# Fitting a minibinder to a cupin's strands and charged loops

The site on this Acetobacteraceae cupin posed a mixed chemical problem: its strands offered greasy side chains, while the neighboring loops were rich in proline, arginine and lysine. A binder had to cover the nonpolar surface without stranding charges or backbone polar groups. All structures and binding changes here were computed, not observed in experiments.

Target sequence: MSMRKTLMFAALLILPGMTAQAARPPTTPAPAILPDTTQPTPPQRLYRHLWADDKGVSHITTCPVHDFFLKSMSPPAGPQWQDPMAPQMATIMMTVQPAHWNGTWHPDPKPQWIIPLQGRWYVRAMDGTRVEMGPGDILLGEDQAVRPMAKGPFRGKKGHDAGNVGDGPVTLMVIQSEAAPVTNQPCRYN

Starting 64-residue minibinder: MTEEEKEEYREILKALGLTESQIDQLVDVLDDISKTEDPEEKKLLEDFFVELVIMLSDNDGFPI

Predicted complex (target, then binder):
């Protein structure tokens, strides 16, 4: 490679975007400006939504969180991806499910976000869907509108079943919302 | 149930310290009971109503 090509390449790597704090995209000059592969791509994040349909049957759906926007929320701190919820009143609690804990079929009393901190547990809906969750997973429990199954192998079941996975306890952060539950809207957060 | 009957139940349920949404939930179950003709299905709903009242009235714990 000639020294001229090396110097031009180094200068282009130093100039684009390094000094700009404005949200202006770089103008690509002709010739040979590569696409800006450093432009950030919004993160992908999943959560599970335990929800009730209009027939009173619970389901679990895997949902995206993908309306992230990138902004410095505390200058001079660097920018962070944010996807805020509307403000709401909540009771926040830490729950420890002792080793070998199992819940009987029941609905949640209020909509609640459940974030595992240690250990693994499962949740099973009335449609038979079973998910296992641990640290890094997120559940929105919103099955208040269920009714007990009138017939079939799940007769008398209502809400969800749950239990620990493995032999250890499970630690959960729980954010129990005072907002009214929403029926039949899977993935409604986003 | 009639709207008058629903309001009578709402008054009774307010004494339990429940939210408006929880009272609505319980009244909806009572309405379903009133509209259910099959005795076994009606019994399931009646048992469920009792379980809900107990669960929602227990301010010391919230099931997961």
């Amino acid at each position: 490679m000639s020294m001229r090509k090396t110097l031009m390449f180094a200068a282009l790597l130093i100039l684009p975007g390094m000094t700009a704090q404005a949200a202006r995209p770089p103008t690509t000059p002709a010739p040979a400006i590569l696409p800006d592969t450093t432009q950030p791509t919004p993160p992908q994040r999943l959560y599970r939504h335990l929800w009730a349909d209009d027939k009173g049957v619970s389901h679990i759906t895997t949902c995206p969180v993908h309306d992230f926007f990138l902004k410095s929320m505390s200058p001079p701190a660097g920018p962070q991806w944010q996807d805020p919820m509307a403000p709401q009143m909540a009771t926040i609690m830490m729950t420890v499910q002792p080793a070998h804990w199992n819940g009987t079929w029941h609905p949640d009393p209020k909509p609640q976000w459940i974030i595992p901190l240690q250990g693994r547990w499962y949740v099973r809906a009335m449609d038979g869907t079973r998910v296992e969750m641990g640290p890094g997973d997120i559940l929105l429990g919103e099955d208040q509108a269920v009714r007990p199954m009138a017939k079939g192998p799940f007769r008398g079941k209502k809400g969800h079943d749950a239990g620990n996975v493995g032999d250890g306890p499970v630690t959960l952060m729980v954010i129990q919302s005072e907002a009214a539950p929403v029926t039949n809207q899977p993935c409604r957060y986003n | 149930m009639t709207e008058e009957e629903k309001e009578e139940y709402r008054e009774i349920l307010k004494a339990l310290g429940l939210t408006e949404s929880q009272i609505d939930q319980l009244v909806d179950v009572l309405d379903d009971i009133s509209k259910t003709e099959d005795p076994e299905e009606k019994k399931l709903l009646e048992d469920f109503f009792v379980e809900l009242v107990i669960m929602l009235s227990d301010n010391d714990g919230f099931p997961i």

Each step made two swaps in the baseline, the best binder up to that point.

## Step 1: Glu40 and Phe62

Binder glutamate 40 went to serine, and phenylalanine 62 to tyrosine. Glu40, in helix 3, had formed a salt bridge with target Arg155; Phe62, in the tail, had rested on target Met93.

Estimated affinity stayed close to that of the baseline, which was kept. Ser40 hydrogen-bonded to Arg155, and Tyr62 added target Thr91 and Gln176 to its contacts. Perhaps neither change mattered much, or they canceled.

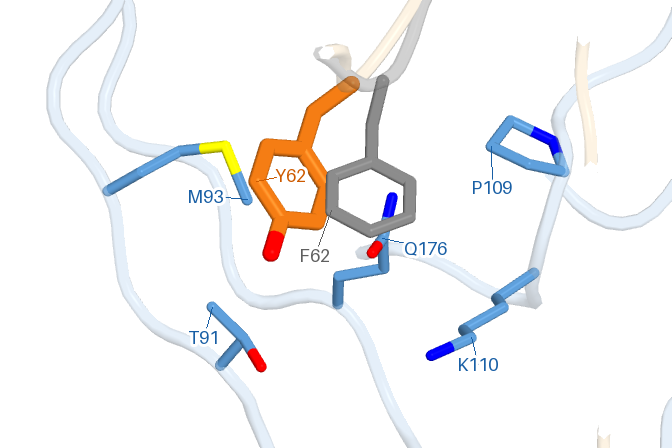
Phenylalanine 62 to tyrosine near target Thr91, Met93 and Gln176, with the old side chain gray, the new one orange and target residues blue. The close-ups each come from a single predicted structure, whose polar contacts are dashed; the text counts only contacts that most of the models share.

## Step 2: Ser21 and Ile64

The swaps were serine 21 to asparagine and isoleucine 64 to valine. Ser21, in helix 2, had touched target Ala180. The terminal Ile64 had nestled against target Ile114, Trp121 and Val174, its backbone hydrogen-bonding to His106 and His160.

The predicted hold was firmer, and this became the baseline. Asn21 added a hydrogen bond to the target's Glu178 backbone and contact with Pro181. Val64 traded Val174 for Leu172 and lost the His160 bond. Asparagine's longer reach may have helped, but neither swap was tested alone.

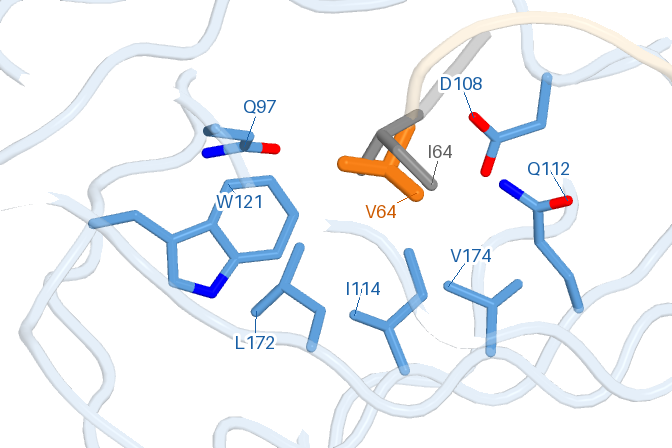
Isoleucine 64 to valine among target Ile114, Trp121, Leu172 and Val174.

## Step 3: Phe48 and Glu51

In helix 3, phenylalanine 48 went to isoleucine and glutamate 51 to aspartate. Phe48 had lain against target Pro107, Pro148 and Lys158, while Glu51 paired with that lysine's charge.

Next to the baseline, the variant was predicted to bind far worse, and was dropped. No reliable pose emerged. Aromatic faces suit proline rings, so losing one may have hurt, as might shortening the acid.

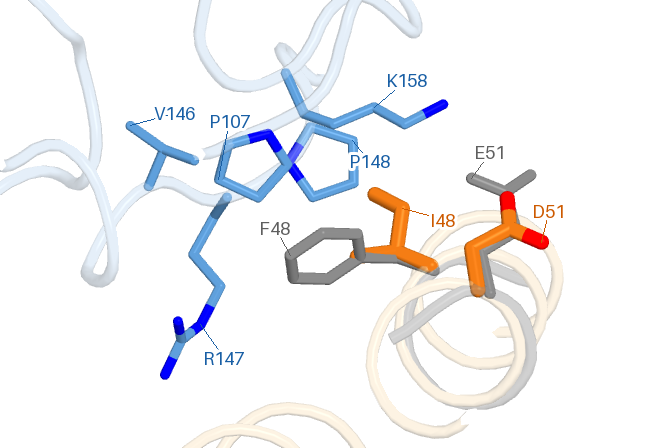
Phenylalanine 48 to isoleucine and glutamate 51 to aspartate, overlaid on the earlier pose near target Pro107, Pro148 and Lys158.

## Step 4: Phe48 and Val64

Phenylalanine 48 went to valine, and valine 64 to alanine. They had covered the target's loop prolines and its Ile114, Trp121 and Leu172 patch, respectively.

This made for a much worse predicted binder, so the baseline stood. Its placement was uncertain; shrinking both side chains plausibly left too little buried nonpolar surface.

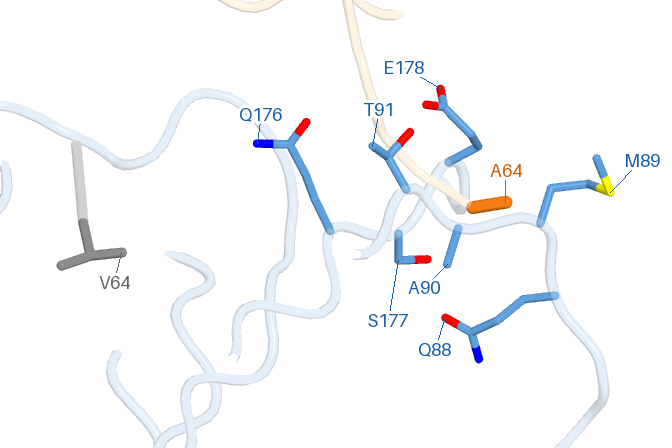
Valine 64 to alanine, overlaid on the earlier pose, with target Met89, Thr91, Gln176 and Glu178.

## Step 5: Asp28 and Val29

In helix 2, aspartate 28 went to tyrosine and valine 29 to serine. Both had only grazed target Arg147.

According to the prediction, binding was far worse, and the pair was discarded. Neither new residue made lasting target contact. The binder shifted, gaining some contacts elsewhere while its Leu44 left target Arg155. Removing an acid near Arg147 or weakening helix packing could have been responsible.

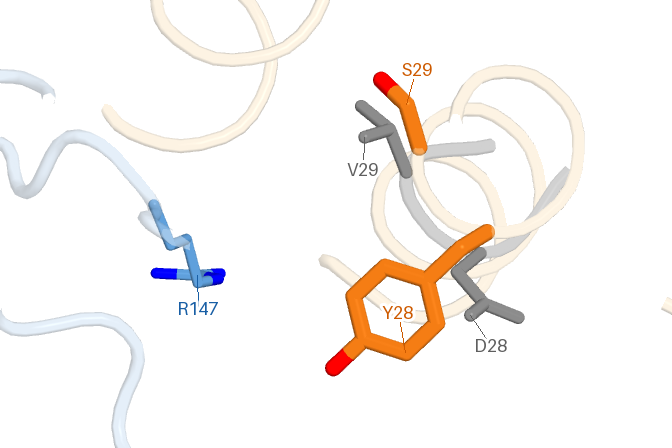
Aspartate 28 to tyrosine and valine 29 to serine, with target Arg147.

## Step 6: Asp32 and Met55

Aspartate 32 went to asparagine, and methionine 55 to isoleucine. Asp32, in helix 2, had salt-bridged target Arg147; Met55, in helix 3, had leaned on target Pro109.

Estimated affinity fell far below the baseline's, and neither swap was kept. Without a trustworthy pose, the suspects were the missing charge and a branched side chain less adaptable than methionine.

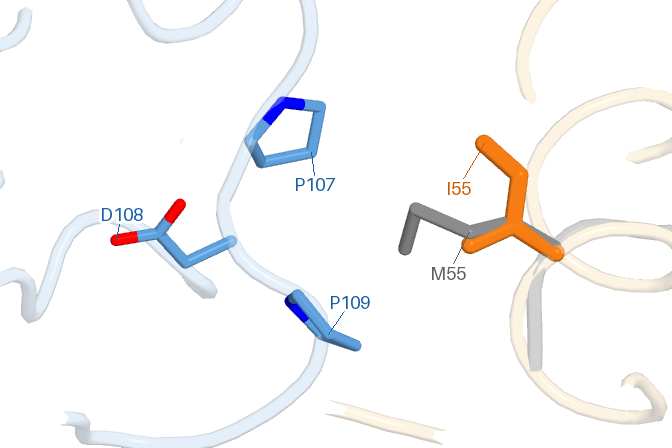
Methionine 55 to isoleucine, overlaid on the earlier pose near target Pro107, Asp108 and Pro109.

## Step 7: Gln22 and Glu40

Glutamine 22 went to aspartate, and glutamate 40 to tyrosine. Gln22, in helix 2, had brushed target Pro109 and Lys110, while Glu40 paired with target Arg155.

The modeled hold was neither firmer nor looser, leaving the baseline in place. Asp22 remained peripheral. Tyr40 lay against target Ala150 and Arg155 and hydrogen-bonded to the latter, possibly offsetting the lost salt bridge and binder Leu44's lost contact there.

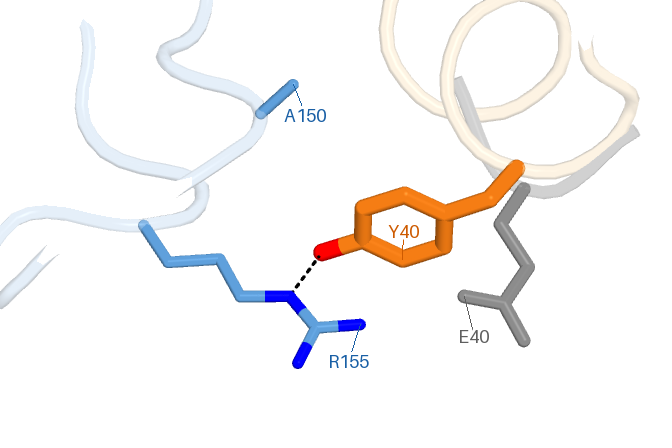
Glutamate 40 to tyrosine beside target Ala150 and Arg155.

## Step 8: Gln25 and Glu51

Glutamine 25 went to lysine, and glutamate 51 to arginine. Gln25, in helix 2, had hydrogen-bonded to the target's Gln144 backbone; Glu51 had paired with target Lys158.

The variant was predicted to bind far worse than the baseline and was rejected. It had no dependable pose, but adding two positive charges against these basic loops probably caused repulsion.

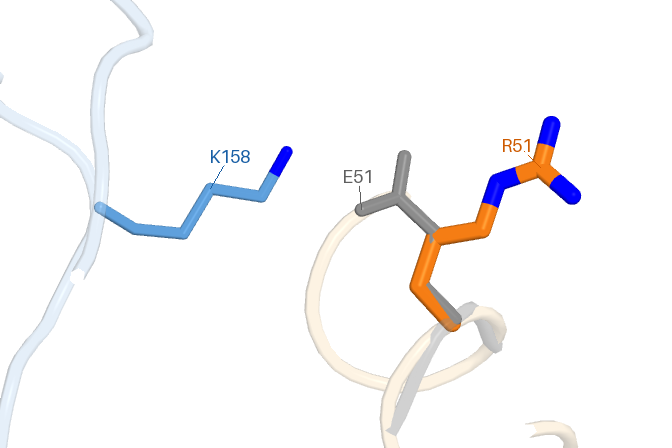
Glutamate 51 to arginine, overlaid on the earlier pose beside target Lys158.

## Step 9: Val29 and Glu40

Valine 29, at the fringe of target Arg147, went to aspartate. Glutamate 40, the partner of target Arg155, went to tryptophan.

Together they made a much poorer predicted binder, and were dropped. Asp29 gained a salt bridge to Arg147, but Trp40 made no stable contact, and binder Leu44 moved from target Arg155 to Met149. Since both swaps for Val29 were polar and accompanied large losses, it may have supported the binder's own packing.

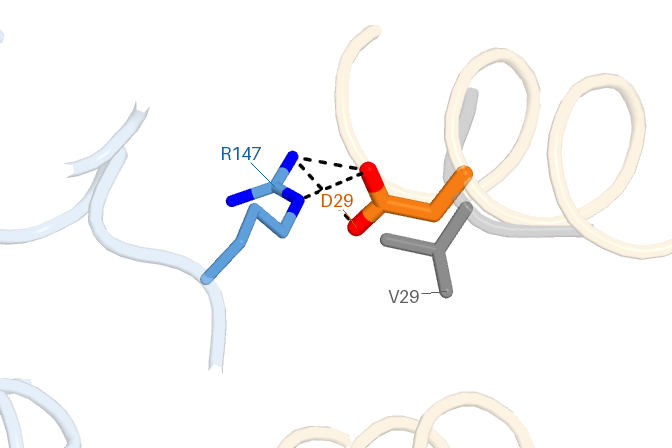
Valine 29 to aspartate beside target Arg147, with the old binder overlaid on the new pose.

## Step 10: Glu41 and Phe48

In helix 3, glutamate 41 went to arginine and phenylalanine 48 to tryptophan. Glu41 had touched target Ala150; Phe48 had covered target Pro107, Pro148 and Lys158.

The prediction was worse binding, so the baseline stayed. Both positions kept their partners, and Arg41 added a hydrogen bond to the Pro148 backbone. However, binder Leu44 and Leu45 lost target Arg155 and Pro148, respectively, suggesting that the bulkier residues disturbed their neighbors.

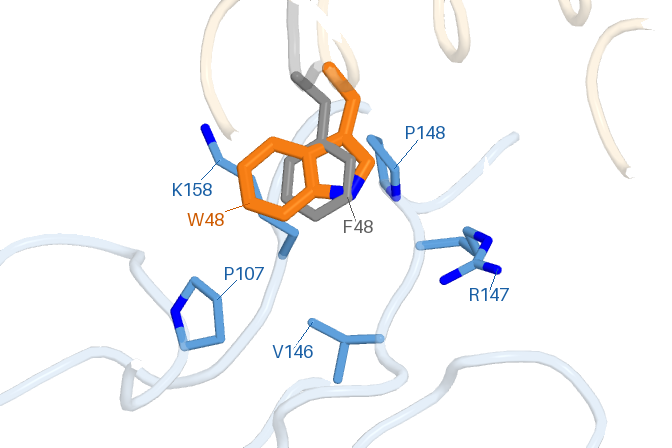
Phenylalanine 48 to tryptophan against target Pro107, Pro148 and Lys158.

## Step 11: Leu44 and Pro63

Leucine 44 went to lysine, and proline 63 to histidine. Leu44 had rested on target Arg155, while the tail's Pro63 had skimmed target His106 and Asp108.

Estimated affinity was far lower, and the pair was abandoned. No convincing pose formed. Lysine may have repelled Arg155, and losing proline may have loosened the tail.

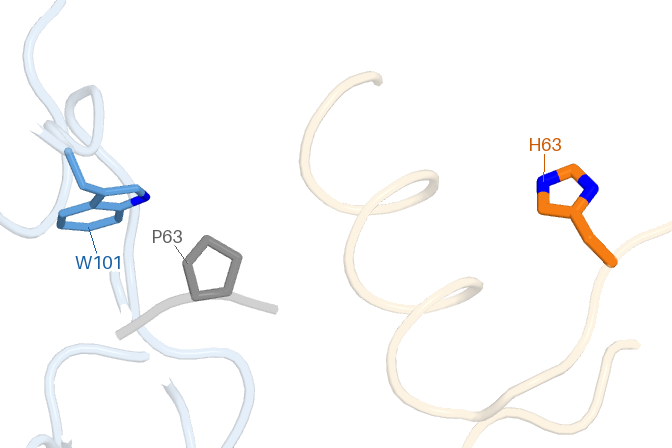
Proline 63 to histidine, overlaid on the earlier pose, with target Trp101.

## Step 12: Gln22 and Glu40

Glutamine 22, loosely touching target Pro109 and Lys110, went to glycine. Glutamate 40, paired with target Arg155, went to lysine.

The predicted hold was about the same, and the baseline remained. Gly22 had no persistent contact and Lys40 scarcely reached Arg155. Binder Gln25 also lost its hydrogen bond, and Leu45 its contact with target Pro148. Tolerating charge reversal suggested that this salt bridge contributed little.

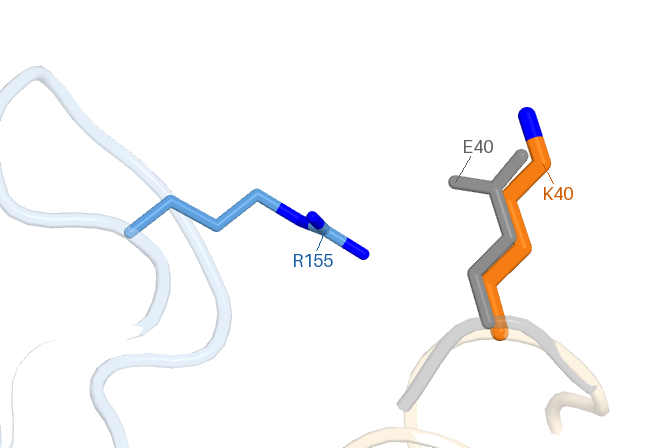
Glutamate 40 to lysine near target Arg155.

## Step 13: Gln25 and Met55

Glutamine 25 went to asparagine, and methionine 55 to valine. They had contacted target Gln144 and Pro109, respectively.

Next to the baseline, predicted binding was worse, and neither was retained. Asn25 kept the backbone hydrogen bond and added one to target Arg147, but Val55 fell short of Pro109 and binder Leu44 left target Arg155. Lost packing may have outweighed gains here and elsewhere.

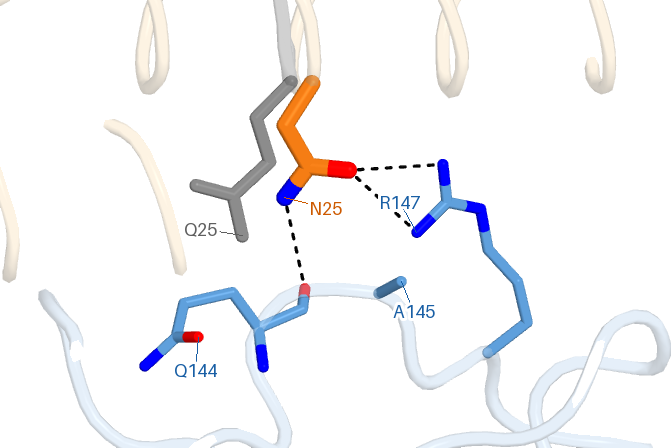
Glutamine 25 to asparagine near target Gln144, Ala145 and Arg147.

## Step 14: Thr19 and Glu40

Threonine 19, in a loop grazing target Glu178, went to valine. Glutamate 40, opposite target Arg155, went to arginine.

This made for a worse modeled binder, which was set aside. The pose shifted, with Val19 out of contact and Arg40 only brushing Arg155. Since lysine had been tolerated, charge alone seemed an insufficient explanation; Thr19's hydroxyl may have capped helix 2.

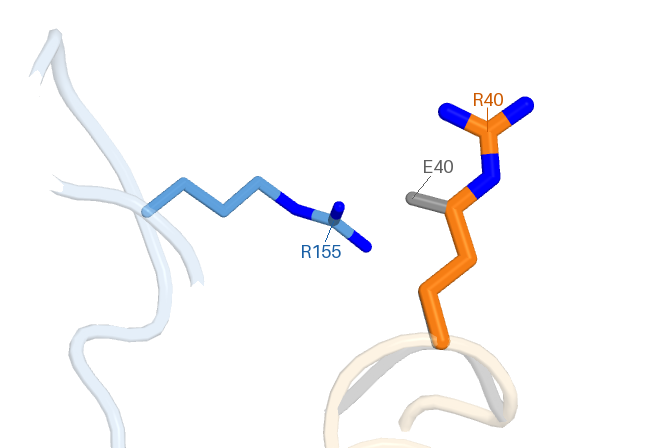
Glutamate 40 to arginine near target Arg155, with the old binder overlaid on the new pose.

## Step 15: Leu26 and Gly61

Leucine 26, in helix 2, went to alanine, and glycine 61, in the tail, to serine. Leu26 had no regular target contact; Gly61 had lightly touched target Pro109 and Gln176.

According to the prediction, this variant bound better, and it became the baseline. Neither new residue engaged the target steadily, but binder Gln22 gained a hydrogen bond to the Pro109 backbone, Leu45 met Arg147, and Pro63 settled against His106. The benefit was probably indirect, through helix packing or a stiffer tail.

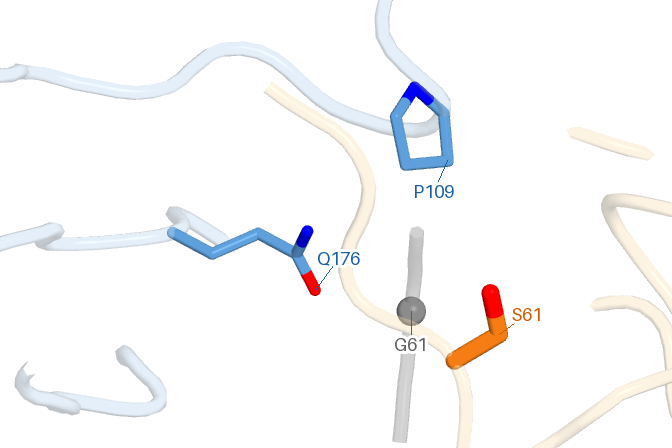
Glycine 61 to serine, with target Pro109 and Gln176.

## What this target wants

The best design carried Asn21, Ala26, Ser61 and Val64. It had a confidently modeled interface and was predicted to bind far better than the start.

Final sequence: MTEEEKEEYREILKALGLTENQIDQAVDVLDDISKTEDPEEKKLLEDFFVELVIMLSDNDSFPV

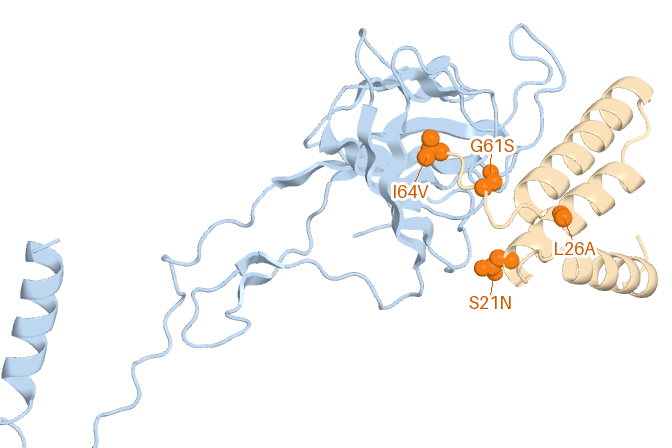
The final complex, with the target pale blue, the binder pale orange and side chains differing from the start as orange spheres.

With the caveat that every swap came paired, the predictions favored a nonpolar binder tail: Phe62 on target Met93, Pro63 on Pro109, and Val64 against Ile114, Trp121 and Leu172, secured by backbone hydrogen bonds. Along helix 3, they favored phenylalanine at 48 on the target's prolines, leucines at 44 and 45, and long, flexible methionine at 55. Binder acids at 32 and 51 suited target Arg147 and Lys158, while amides at 21, 22 and 25 reached target backbone groups.

Binder position 40 was more forgiving, accepting serine, tyrosine or lysine. The predictions argued against shrinking the nonpolar anchors to alanine at 64 or small branched residues at 48 and 55, enlarging Phe48, making Val29 polar, or placing positive charges at 25, 44 and 51.